# Substitutions in an antibody Fv against a DUF370 protein

A surface that mixes charged and greasy side chains poses an awkward chemical problem. A binder must cover the nonpolar patches while giving every polar group it buries a partner to replace water. The target here, a DUF370 domain-containing protein from Anaerobranca, offered such a surface, with lysines and acids beside aromatic and aliphatic residues. All structures and binding effects came from evaluating computer-built interfaces, and none was measured.

Target sequence: MVLHLGNLVIISSKKLIGIFDYNLFKKNGKEELYNFINYSKKKIIKVDEEAKIKSLIVTDNEIYLSPIATTTLKKRIEKNIY

Starting Fv: VH: QVQLQESGPGLVKPSETLSLTCTVSGGLHQHQRLIVGWIRQPPGKGLEWIGSIARRGTTFYNPSLKSRVTISVDTSKNQFSLKMNSMTAADTAVYYCARRPRRKRRRGGYKSENYFAYWGQGTLVTVSS VL: QSALTQPPSVSGAPGQRVAISCTGSSASPILRFSVHWYQQLPRTAPKLLIYGNSKRPSGVPDRFSGSQSGTSASLVITGLQPEDEADYFCQSYDFILEAAVFGTGTKVTVL

In silico complex, binder last:
């Protein structure tokens, strides 16, 4: 099954590790987010250069920076499962 | 033939608001997706990114300046504006507008294409009584 | 701090090779993005010299080359010419802050 991240970017939902709210991390967990990203060595992909980041989508090999809210992405995952 | 031109006053009094405009011409109709940045350089010093704006209006600001900066766009004129409140002598600098390359959306999102391909000539803004 | 550190100056005789480093802190994800380079001749606007770590725009001589490895990026000028005397700035992107970040700048002097 696939998960749409905006701007026609699609990933396999089977490779999904986690979905994180960007603004929550930016405000309260910025140092932890920096450390996580630096340690991960994952490829970082910004989904839409003309939009603010709302979510981080972590997969096996990539971190996607998506303009789509985590609540919307969670609904898309739930819909694809069933 | 992309061209950018800054315009605005060269002298601003302390505590007042700087207002600059960047007019972007050439190649625009083929690149409807467009991001313009404002960058400044104090005399003899390095480059500081102030902020950027997408043509559709999304703004990005340097966190250290965000509280006193507003960037806007008039899409009918392809004019991009910078306002900076509460100017001080430390804000004396050459102010540039610059344009990121516009590319068609690629599968897998946009790769790190956040460089400034085209620059205006710059305008010196002096903050003095 | 989201900073890219460059040596303040480097120098070389005509025909020699000079290298300019651009280093980010280990605490900043800025190293995870492509590095770009700008040449600024005296009293002129910056001009794009290298983008995407190593790509040259049309009209930039092949004696300019860029690379990125690990925690740093490098601009190399081979066959140094008098007209290469300028300031050079690296630039990258901090995606946590959604901010462009310029390096501190390097003055290249041709002896």
């Amino acid at each position: 099954m696939v998960l749409h991240l905006g701007n026609l970017v699609i990933i396999s939902s089977k490779k999904l590790i986690g979905i994180f709210d960007y603004n929550l991390f930016k405000k309260n967990g910025k140092e932890e987010l920096y450390n996580f990203i630096n340690y991960s060595k994952k490829k970082i992909i910004k989904v839409d250069e003309e939009a603010k980041i709302k979510s981080l989508i972590v997969t096996d090999n990539e971190i996607y920076l998506s303009p789509i809210a985590t609540t919307t992405l969670k609904k898309r995952i739930e819909k694809n499962i069933y | 033939q992309v061209q950018l031109q800054e315009s605005g006053p060269g002298l601003v009094k302390p505590s007042e608001t700087l207002s600059l405009t960047c007019t972007v011409s050439g190649g625009l109709h083929q690149h409807q997706r467009l991001i313009v940045g404002w960058i400044r350089q104090p005399p003899g010093k390095g480059l500081e990114w102030i902020g950027s704006i997408a043509r559709r209006g999304t703004t990005f600001y340097n966190p250290s300046l965000k509280s006193r900066v507003t960037i806007s766009v008039d899409t009918s004129k392809n004019q991009f504006s910078l306002k900076m409140n509460s100017m001080t002598a430390a804000d004396t600098a050459v102010y540039y507008c610059a344009r990121r390359p516009r590319r068609k959306r690629r599968r897998g999102g946009y790769k790190s294409e956040n460089y400034f391909a085209y620059w205006g000539q710059g305008t010196l803004v002096t903050v003095s009584s | 701090q989201s900073a890219l550190t460059q040596p303040p100056s480097v120098s070389g005789a005509p025909g020699q090779r000079v290298a300019i480093s651009c280093t980010g802190s280990s605490a900043s994800p800025i190293l995870r993005f492509s590095v770009h380079w700008y040449q600024q001749l005296p009293r002129t606007a910056p001009k794009l010299l290298i983008y995407g770590n190593s790509k040259r725009p049309s009209g930039v001589p092949d004696r300019f080359s860029g690379s990125q490895s690990g925690t740093s990026a490098s601009l190399v000028i081979t066959g140094l010419q008098p007209e290469d005397e300028a300031d050079y700035f690296c630039q990258s992107y901090d995606f946590i802050l959604e901010a462009a970040v310029f390096g501190t700048g390097t003055k290249v002097t041709v002896l």

Numbering runs sequentially along each chain, not by an antibody scheme. Binder residues are marked VH or VL, and unmarked residues belong to the target. Each variant was compared with the parent sequence, the best design up to that point.

Variant 1. Asparagine went in place of VH Arg56 (CDR-H2), which had formed salt bridges with Asp48 and Glu50, and arginine in place of VH Glu113 (CDR-H3), whose backbone hydrogen-bonded to Glu49. Predicted binding was essentially unchanged, and the parent sequence stayed. VH Asn56 kept only a hydrogen bond to the Glu50 backbone, while VH Arg113 preserved its backbone bond. New hydrogen bonds elsewhere, to Asn7 and Glu49, may have offset the lost salt bridges.

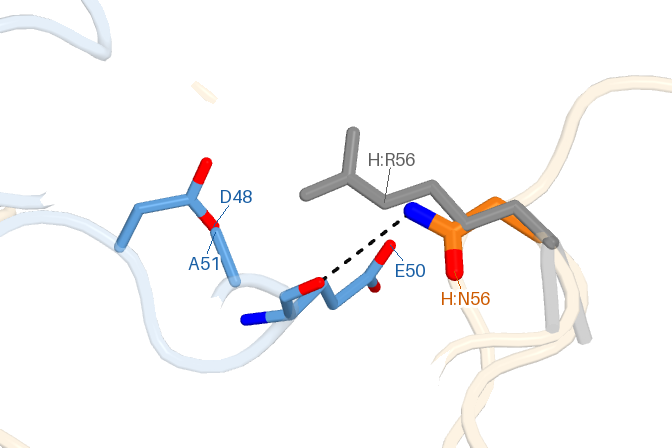
Asparagine in place of VH Arg56 near Asp48, Glu50 and Ala51, with the old side chain gray, the new one orange and target residues blue. Each close-up shows one of several predicted models, with close polar atoms joined by dashes; the discussion ignores those that don't recur across predictions.

Variant 2. Proline was put in place of VH Arg105 (CDR-H3), which grazed Leu8, and serine in place of VL Ile96 (CDR-L3), which lay against Lys30, Leu33 and Tyr34. The modelled interaction got stronger, and both substitutions were carried forward. VH Pro105 settled against Leu8, while VL Ser96 kept the Lys30 contact and an existing backbone hydrogen bond to Tyr22. Proline may have stiffened the long loop, or serine eased crowding, but their contributions could not be separated.

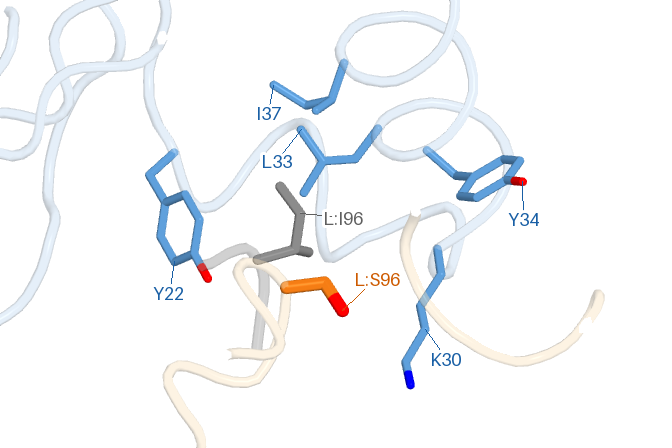
Serine in place of VL Ile96, with Tyr22, Lys30, Leu33, Tyr34 and Ile37.

Variant 3. This variant had threonine in place of VH Phe60 (CDR-H2), which rested on Lys52, and leucine in place of VH Gly109 (CDR-H3), which brushed Val9, Ile45 and Lys46. It came out far behind in the prediction and was dropped. VH Thr60 made no lasting contact. VH Leu109 reached Val9, Ile45 and Tyr64, but VH Pro105 left Leu8. Losing the ring over the lysine, or the backbone freedom of glycine, plausibly outweighed the added packing.

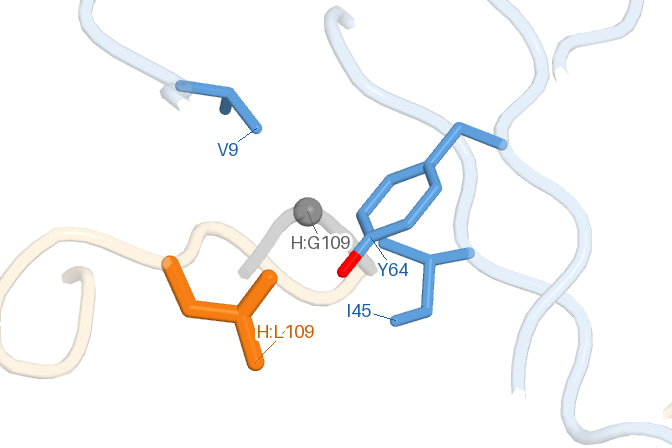
Leucine in place of VH Gly109 near Val9, Ile45 and Tyr64, with the old binder laid onto the new pose.

Variant 4. Two CDR-H3 positions changed, with arginine in place of VH Gly108, which skimmed Val9 and Ile45, and isoleucine in place of VH Ser112, which had no consistent contact. The pair was predicted to be advantageous and joined the parent sequence. VH Arg108 hardly reached Ile45, whereas VH Ile112 leaned on Lys46. Covering the hydrocarbon stem of that lysine was a plausible source of the gain, though neither substitution was tried alone.

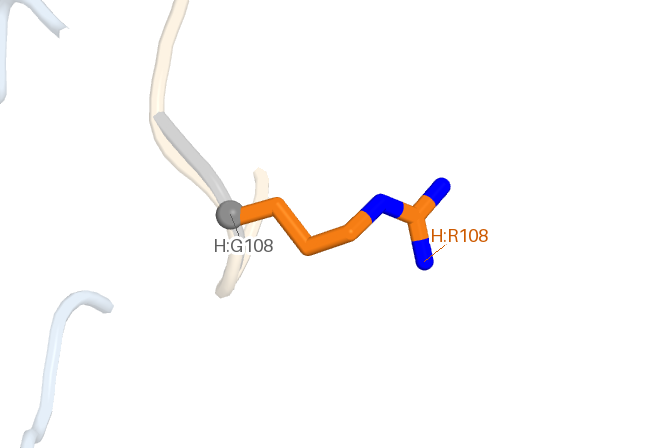
Arginine in place of VH Gly108, with no target residue near enough to be drawn.

Variant 5. Valine went in place of VH Thr59 (CDR-H2), whose backbone hydrogen-bonded to Lys52, and leucine in place of VH Arg100 (CDR-H3), a salt-bridge partner of Glu49. The substitutions were predicted to be tolerated, without a gain, and were not kept. VH Val59 retained the bond, which needed no particular side chain, but VH Leu100 lost touch with the target. That salt bridge seemed dispensable, perhaps because water competes well for exposed charges.

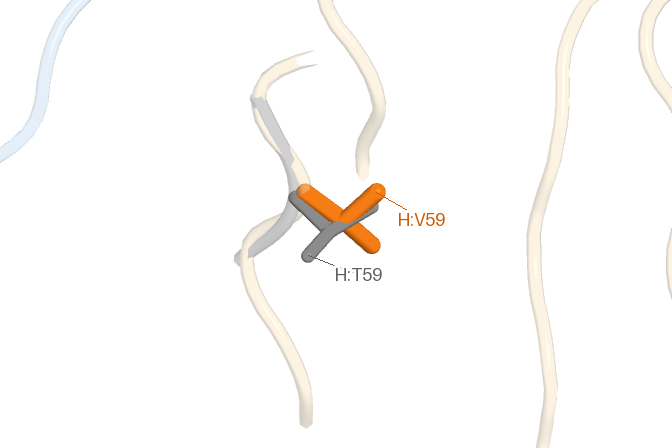
Valine in place of VH Thr59, with no target residue within drawing range.

Variant 6. Leucine was tried in place of VL Ala27 (CDR-L1), which touched Tyr34, along with tyrosine in place of VL Phe95 (CDR-L3), which nestled among Tyr22, Leu33, Ile37, Ile53, Leu56 and Leu65. Predicted binding was weaker, so the parent sequence stood. VL Leu27 still met Tyr34, but VL Tyr95 packed only against Tyr22 and Ile37. Its hydroxyl probably suited this greasy pocket poorly.

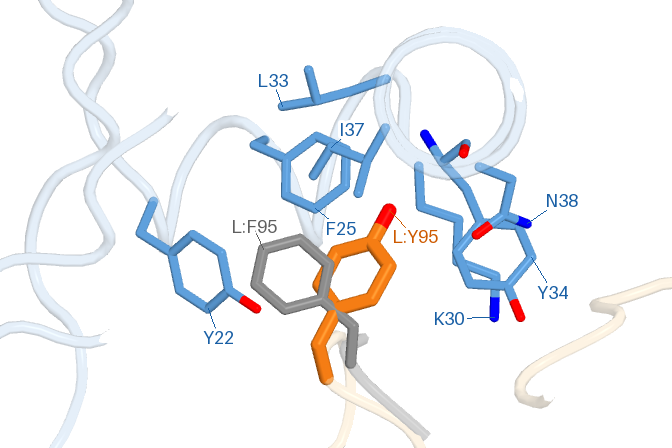
Tyrosine in place of VL Phe95, with Tyr22, Phe25, Lys30, Leu33, Tyr34, Ile37 and Asn38.

Variant 7. Tyrosine went in place of VL Phe33 (CDR-L1), which lay against Ile44, and histidine in place of VL Leu97 (CDR-L3), which grazed Tyr22 and Lys30. The variant came out ahead in the prediction and became the parent sequence. Neither new side chain made more than glancing contact. However, VL Ser26 gained a hydrogen bond to Tyr34, and VL Arg32 and VL Ser96 gained bonds to the backbones of Ser40 and Lys27, respectively. The benefit may have come indirectly, through better seating of the loops.

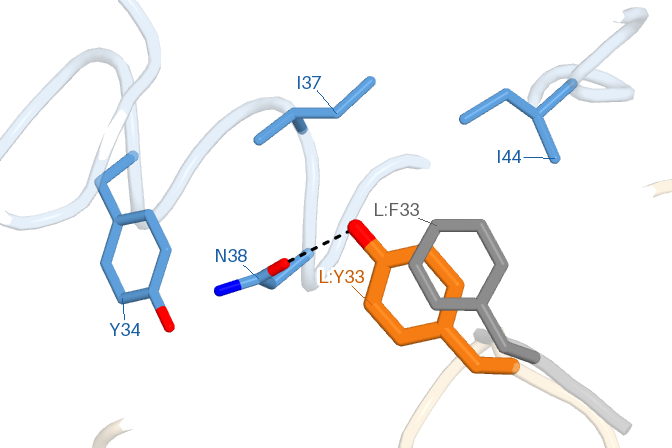
Tyrosine in place of VL Phe33, with Tyr34, Ile37, Asn38 and Ile44.

Variant 8. Proline stood in place of VH Arg107 (CDR-H3), and glycine in place of VL Pro29 (CDR-L1). The arginine had lightly touched Leu8, Val9 and Ile10, and the old proline Tyr34 and Asn38. The changes were expected to hurt binding and were discarded. VH Pro107 made the same faint contacts, VL Gly29 made none that persisted, and the VL Ser26 hydrogen bond shifted from Tyr34 to Asn38. Such small differences explained little, though altered loop stiffness could have mattered.

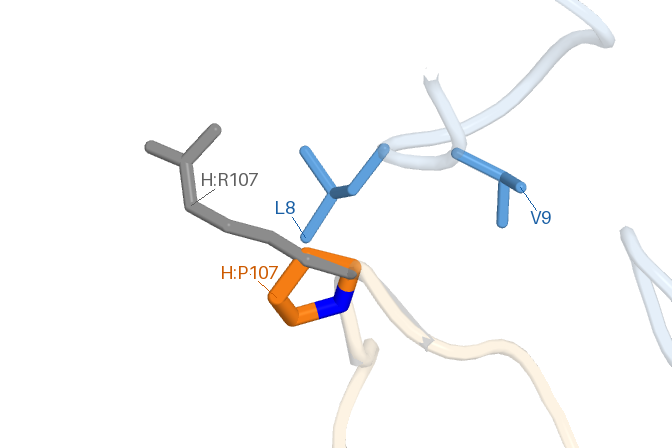
Proline in place of VH Arg107, beside Leu8 and Val9.

Variant 9. In CDR-H3, isoleucine went in place of VH Arg103, which formed a salt bridge with Glu49, and alanine in place of VH Ile112, which by then rested on Ile44. The modelled interaction got weaker, and neither was retained. VH Ile103 lay against Glu50 with no charge to offer, and VH Ala112 scarcely reached Ile44. Either the missing ion pair or the thinner packing could have been responsible.

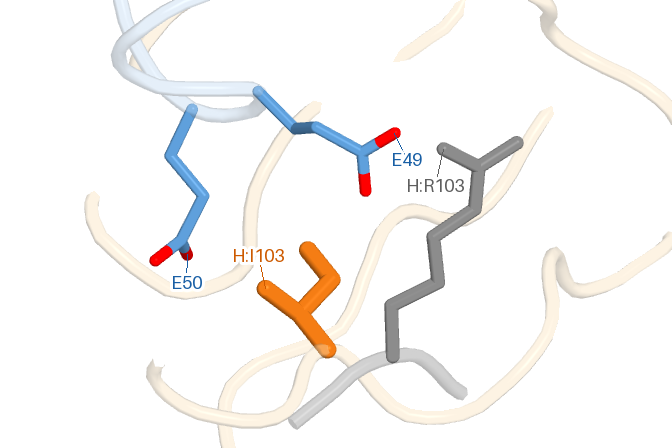
Isoleucine in place of VH Arg103, beside Glu49 and Glu50.

Variant 10. This one carried leucine in place of VH Arg55 (CDR-H2), which brushed Glu50, and valine in place of VH Ile112, the neighbor of Ile44. It fell behind the parent sequence in the prediction and was set aside. VH Leu55 remained peripheral, and VH Val112 only skimmed Ile44, Lys46 and Leu65. Valine, one carbon shorter, may have lacked the reach, although removing a positive charge near the acidic loop could also have cost something.

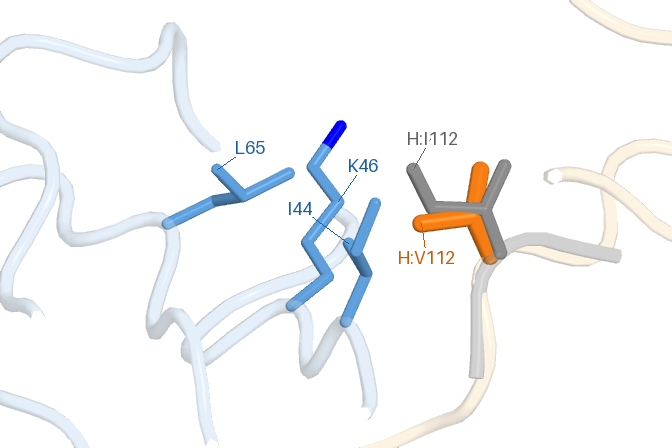
Valine in place of VH Ile112, with Ile44, Lys46 and Leu65.

Variant 11. Serine was put in place of VH Arg56, the partner of Asp48 and Glu50, and aspartate in place of VL Glu98 (CDR-L3), which paired with Lys46 and hydrogen-bonded to the Ile53 backbone. The combination was predicted to be damaging and was not adopted. VH Ser56 lost both salt bridges. VL Asp98 kept Lys46 but lost the Ile53 bond, while its backbone bonded to Tyr22. Since variant 1 had shed the same salt bridges without a predicted penalty, the shorter acid was a reasonable suspect, though serine could not be cleared.

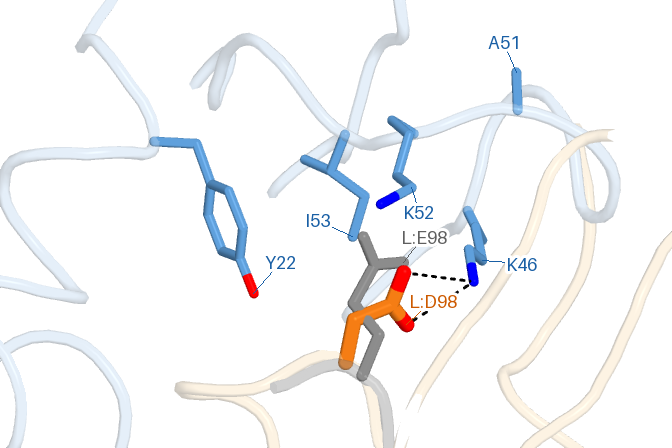
Aspartate in place of VL Glu98, with Tyr22, Lys46, Ala51, Lys52 and Ile53.

Variant 12. Glutamate went in place of VH Phe60, which covered Lys52, and leucine in place of VH Ile112, which contacted Ile44. Predicted binding weakened, leaving the parent sequence unchanged. VH Glu60 formed a salt bridge with Lys46, and VH Leu112 packed against Ile44, Lys46 and Leu65. These additions apparently did not repay the loss of the ring on Lys52 and of the salt bridge between VH Arg56 and Glu50.

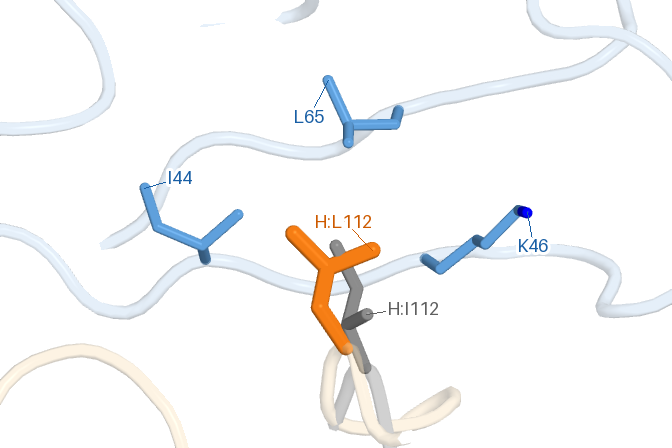
Leucine in place of VH Ile112, with Ile44, Lys46 and Leu65.

Variant 13. CDR-L3 received glutamate in place of VL Phe95, then seated among Tyr22, Phe25, Ile37 and Leu65, and valine in place of VL Ser96, which touched Lys26 and bonded to the Lys27 backbone. The modelled interaction got much weaker, and the variant was rejected. VL Glu95 lay against Leu33, Tyr34 and Ile37, while VL Val96 gained packing but lost the Lys27 bond. Putting a charge among nonpolar residues was probably the larger cost, consistent with the milder setback when tyrosine was tried there.

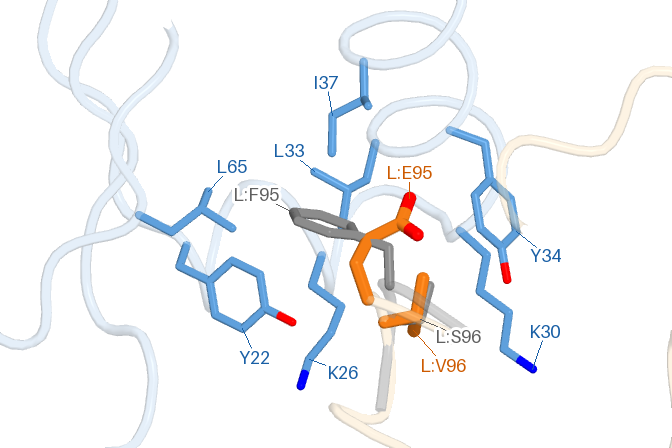
Glutamate in place of VL Phe95 and valine in place of VL Ser96, with target residues including Tyr22, Lys26, Tyr34, Ile37 and Leu65.

Variant 14. Arginine was tried in place of VH Tyr110 (CDR-H3), which lay on Val47 and Glu49, with tryptophan in place of VL Arg32 (CDR-L1), which hydrogen-bonded to the backbones of Ile37, Ser40 and Lys42. The pair was expected to hurt binding and went no further. VH Arg110 kept a main-chain bond with Lys46 but lost the packing, and VL Trp32 engaged only Asn38. Tryptophan probably could not replace arginine's several donors at the helix end, though the lost tyrosine may also have counted.

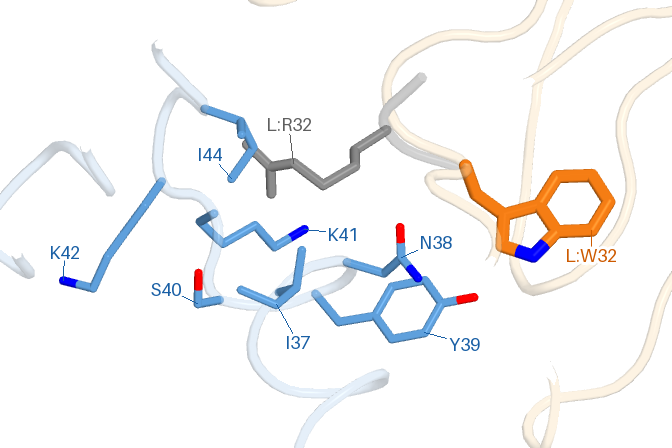
Tryptophan in place of VL Arg32, with Ile37, Asn38, Tyr39, Ser40, Lys41, Lys42 and Ile44.

Variant 15. Tyrosine went in place of VH Phe60, which rested on Lys52, and serine in place of VH Gly109, which grazed Val9, Ile45 and Lys46. Predicted binding was far weaker, and both were dropped. VH Tyr60 kept Lys52 and added a hydrogen bond to the Ala51 backbone, while VH Ser109 made no stable contact. The contacts did not explain so large a loss. Together with variant 3, it suggested that the loop needed glycine, but both variants also changed VH Phe60.

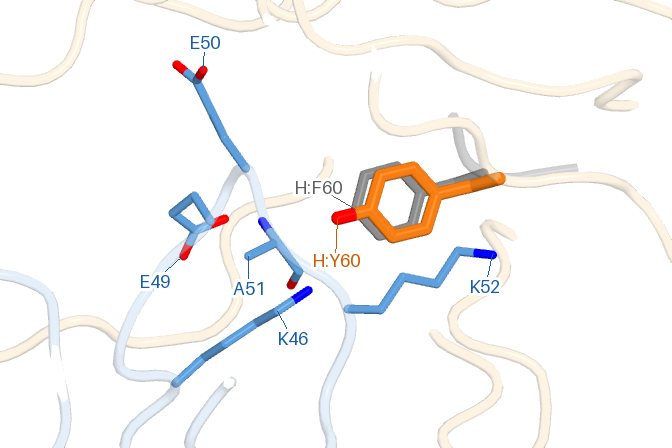
Tyrosine in place of VH Phe60, with Lys46, Glu49, Glu50, Ala51 and Lys52.

Variant 16. Leucine stood in place of VH Phe60, the partner of Lys52, and tyrosine in place of VL Leu31 (CDR-L1), which packed against Asn38 and Tyr39. The variant came out far behind in the prediction and was not kept. VH Leu60 still touched Lys52, but VL Tyr31 only brushed Asn38, and VH Arg56 lost its salt bridge with Asp48. Poorer shape fit at either position could have been responsible.

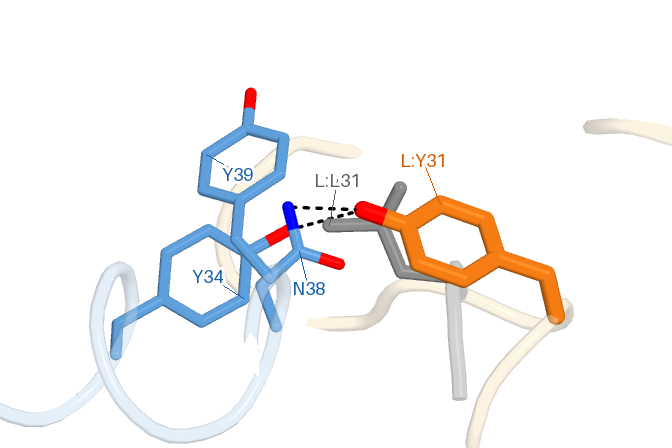
Tyrosine in place of VL Leu31, with Tyr34, Asn38 and Tyr39.

The best design overall was variant 7, which carried VH Pro105, VH Arg108, VH Ile112, VL Tyr33, VL Ser96 and VL His97. Its predicted binding was far stronger than that of the starting Fv, and its interface was modelled with confidence.

Final Fv: VH: QVQLQESGPGLVKPSETLSLTCTVSGGLHQHQRLIVGWIRQPPGKGLEWIGSIARRGTTFYNPSLKSRVTISVDTSKNQFSLKMNSMTAADTAVYYCARRPRRKPRRRGYKIENYFAYWGQGTLVTVSS VL: QSALTQPPSVSGAPGQRVAISCTGSSASPILRYSVHWYQQLPRTAPKLLIYGNSKRPSGVPDRFSGSQSGTSASLVITGLQPEDEADYFCQSYDFSHEAAVFGTGTKVTVL

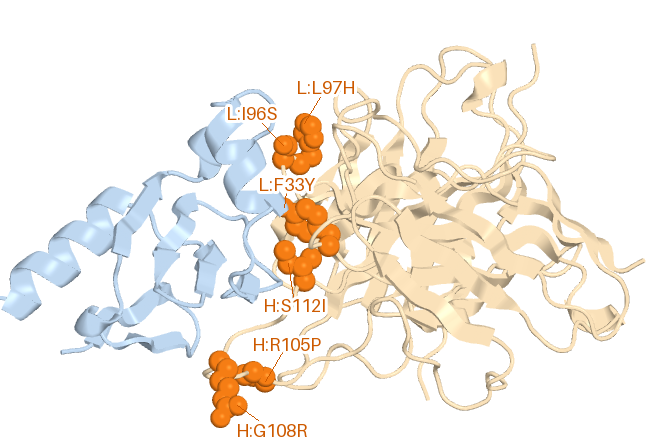
The whole final complex, with the target pale blue, the binder pale orange and side chains that differ from the start as orange spheres.

Because substitutions always came in pairs, the preferences of single positions remain inferences. On the nonpolar side of this target, the predictions favored phenylalanine at VL 95 in the pocket of Tyr22, Phe25, Ile37 and Leu65, isoleucine at VH 112 against Ile44, and leucine at VL 31 against Asn38 and Tyr39. They also favored aromatic rings at VH 60 over Lys52 and at VH 110 over Val47, specifically phenylalanine and tyrosine, respectively.

For the polar groups, the predictions favored arginine at VL 32 and a small serine at VL 96, both bonding to target backbone, and a full-length glutamate at VL 98 reaching Lys46 and Ile53. Arginines suited the acidic loop from Asp48 to Glu50, including VH Arg103, although those at VH 56 and VH 100 could each be replaced in one variant without predicted loss. The predictions argued against a polar or charged group at VL 95, a smaller residue at VH 112, and replacing VH Phe60 or VH Gly109, even when the replacement added contacts.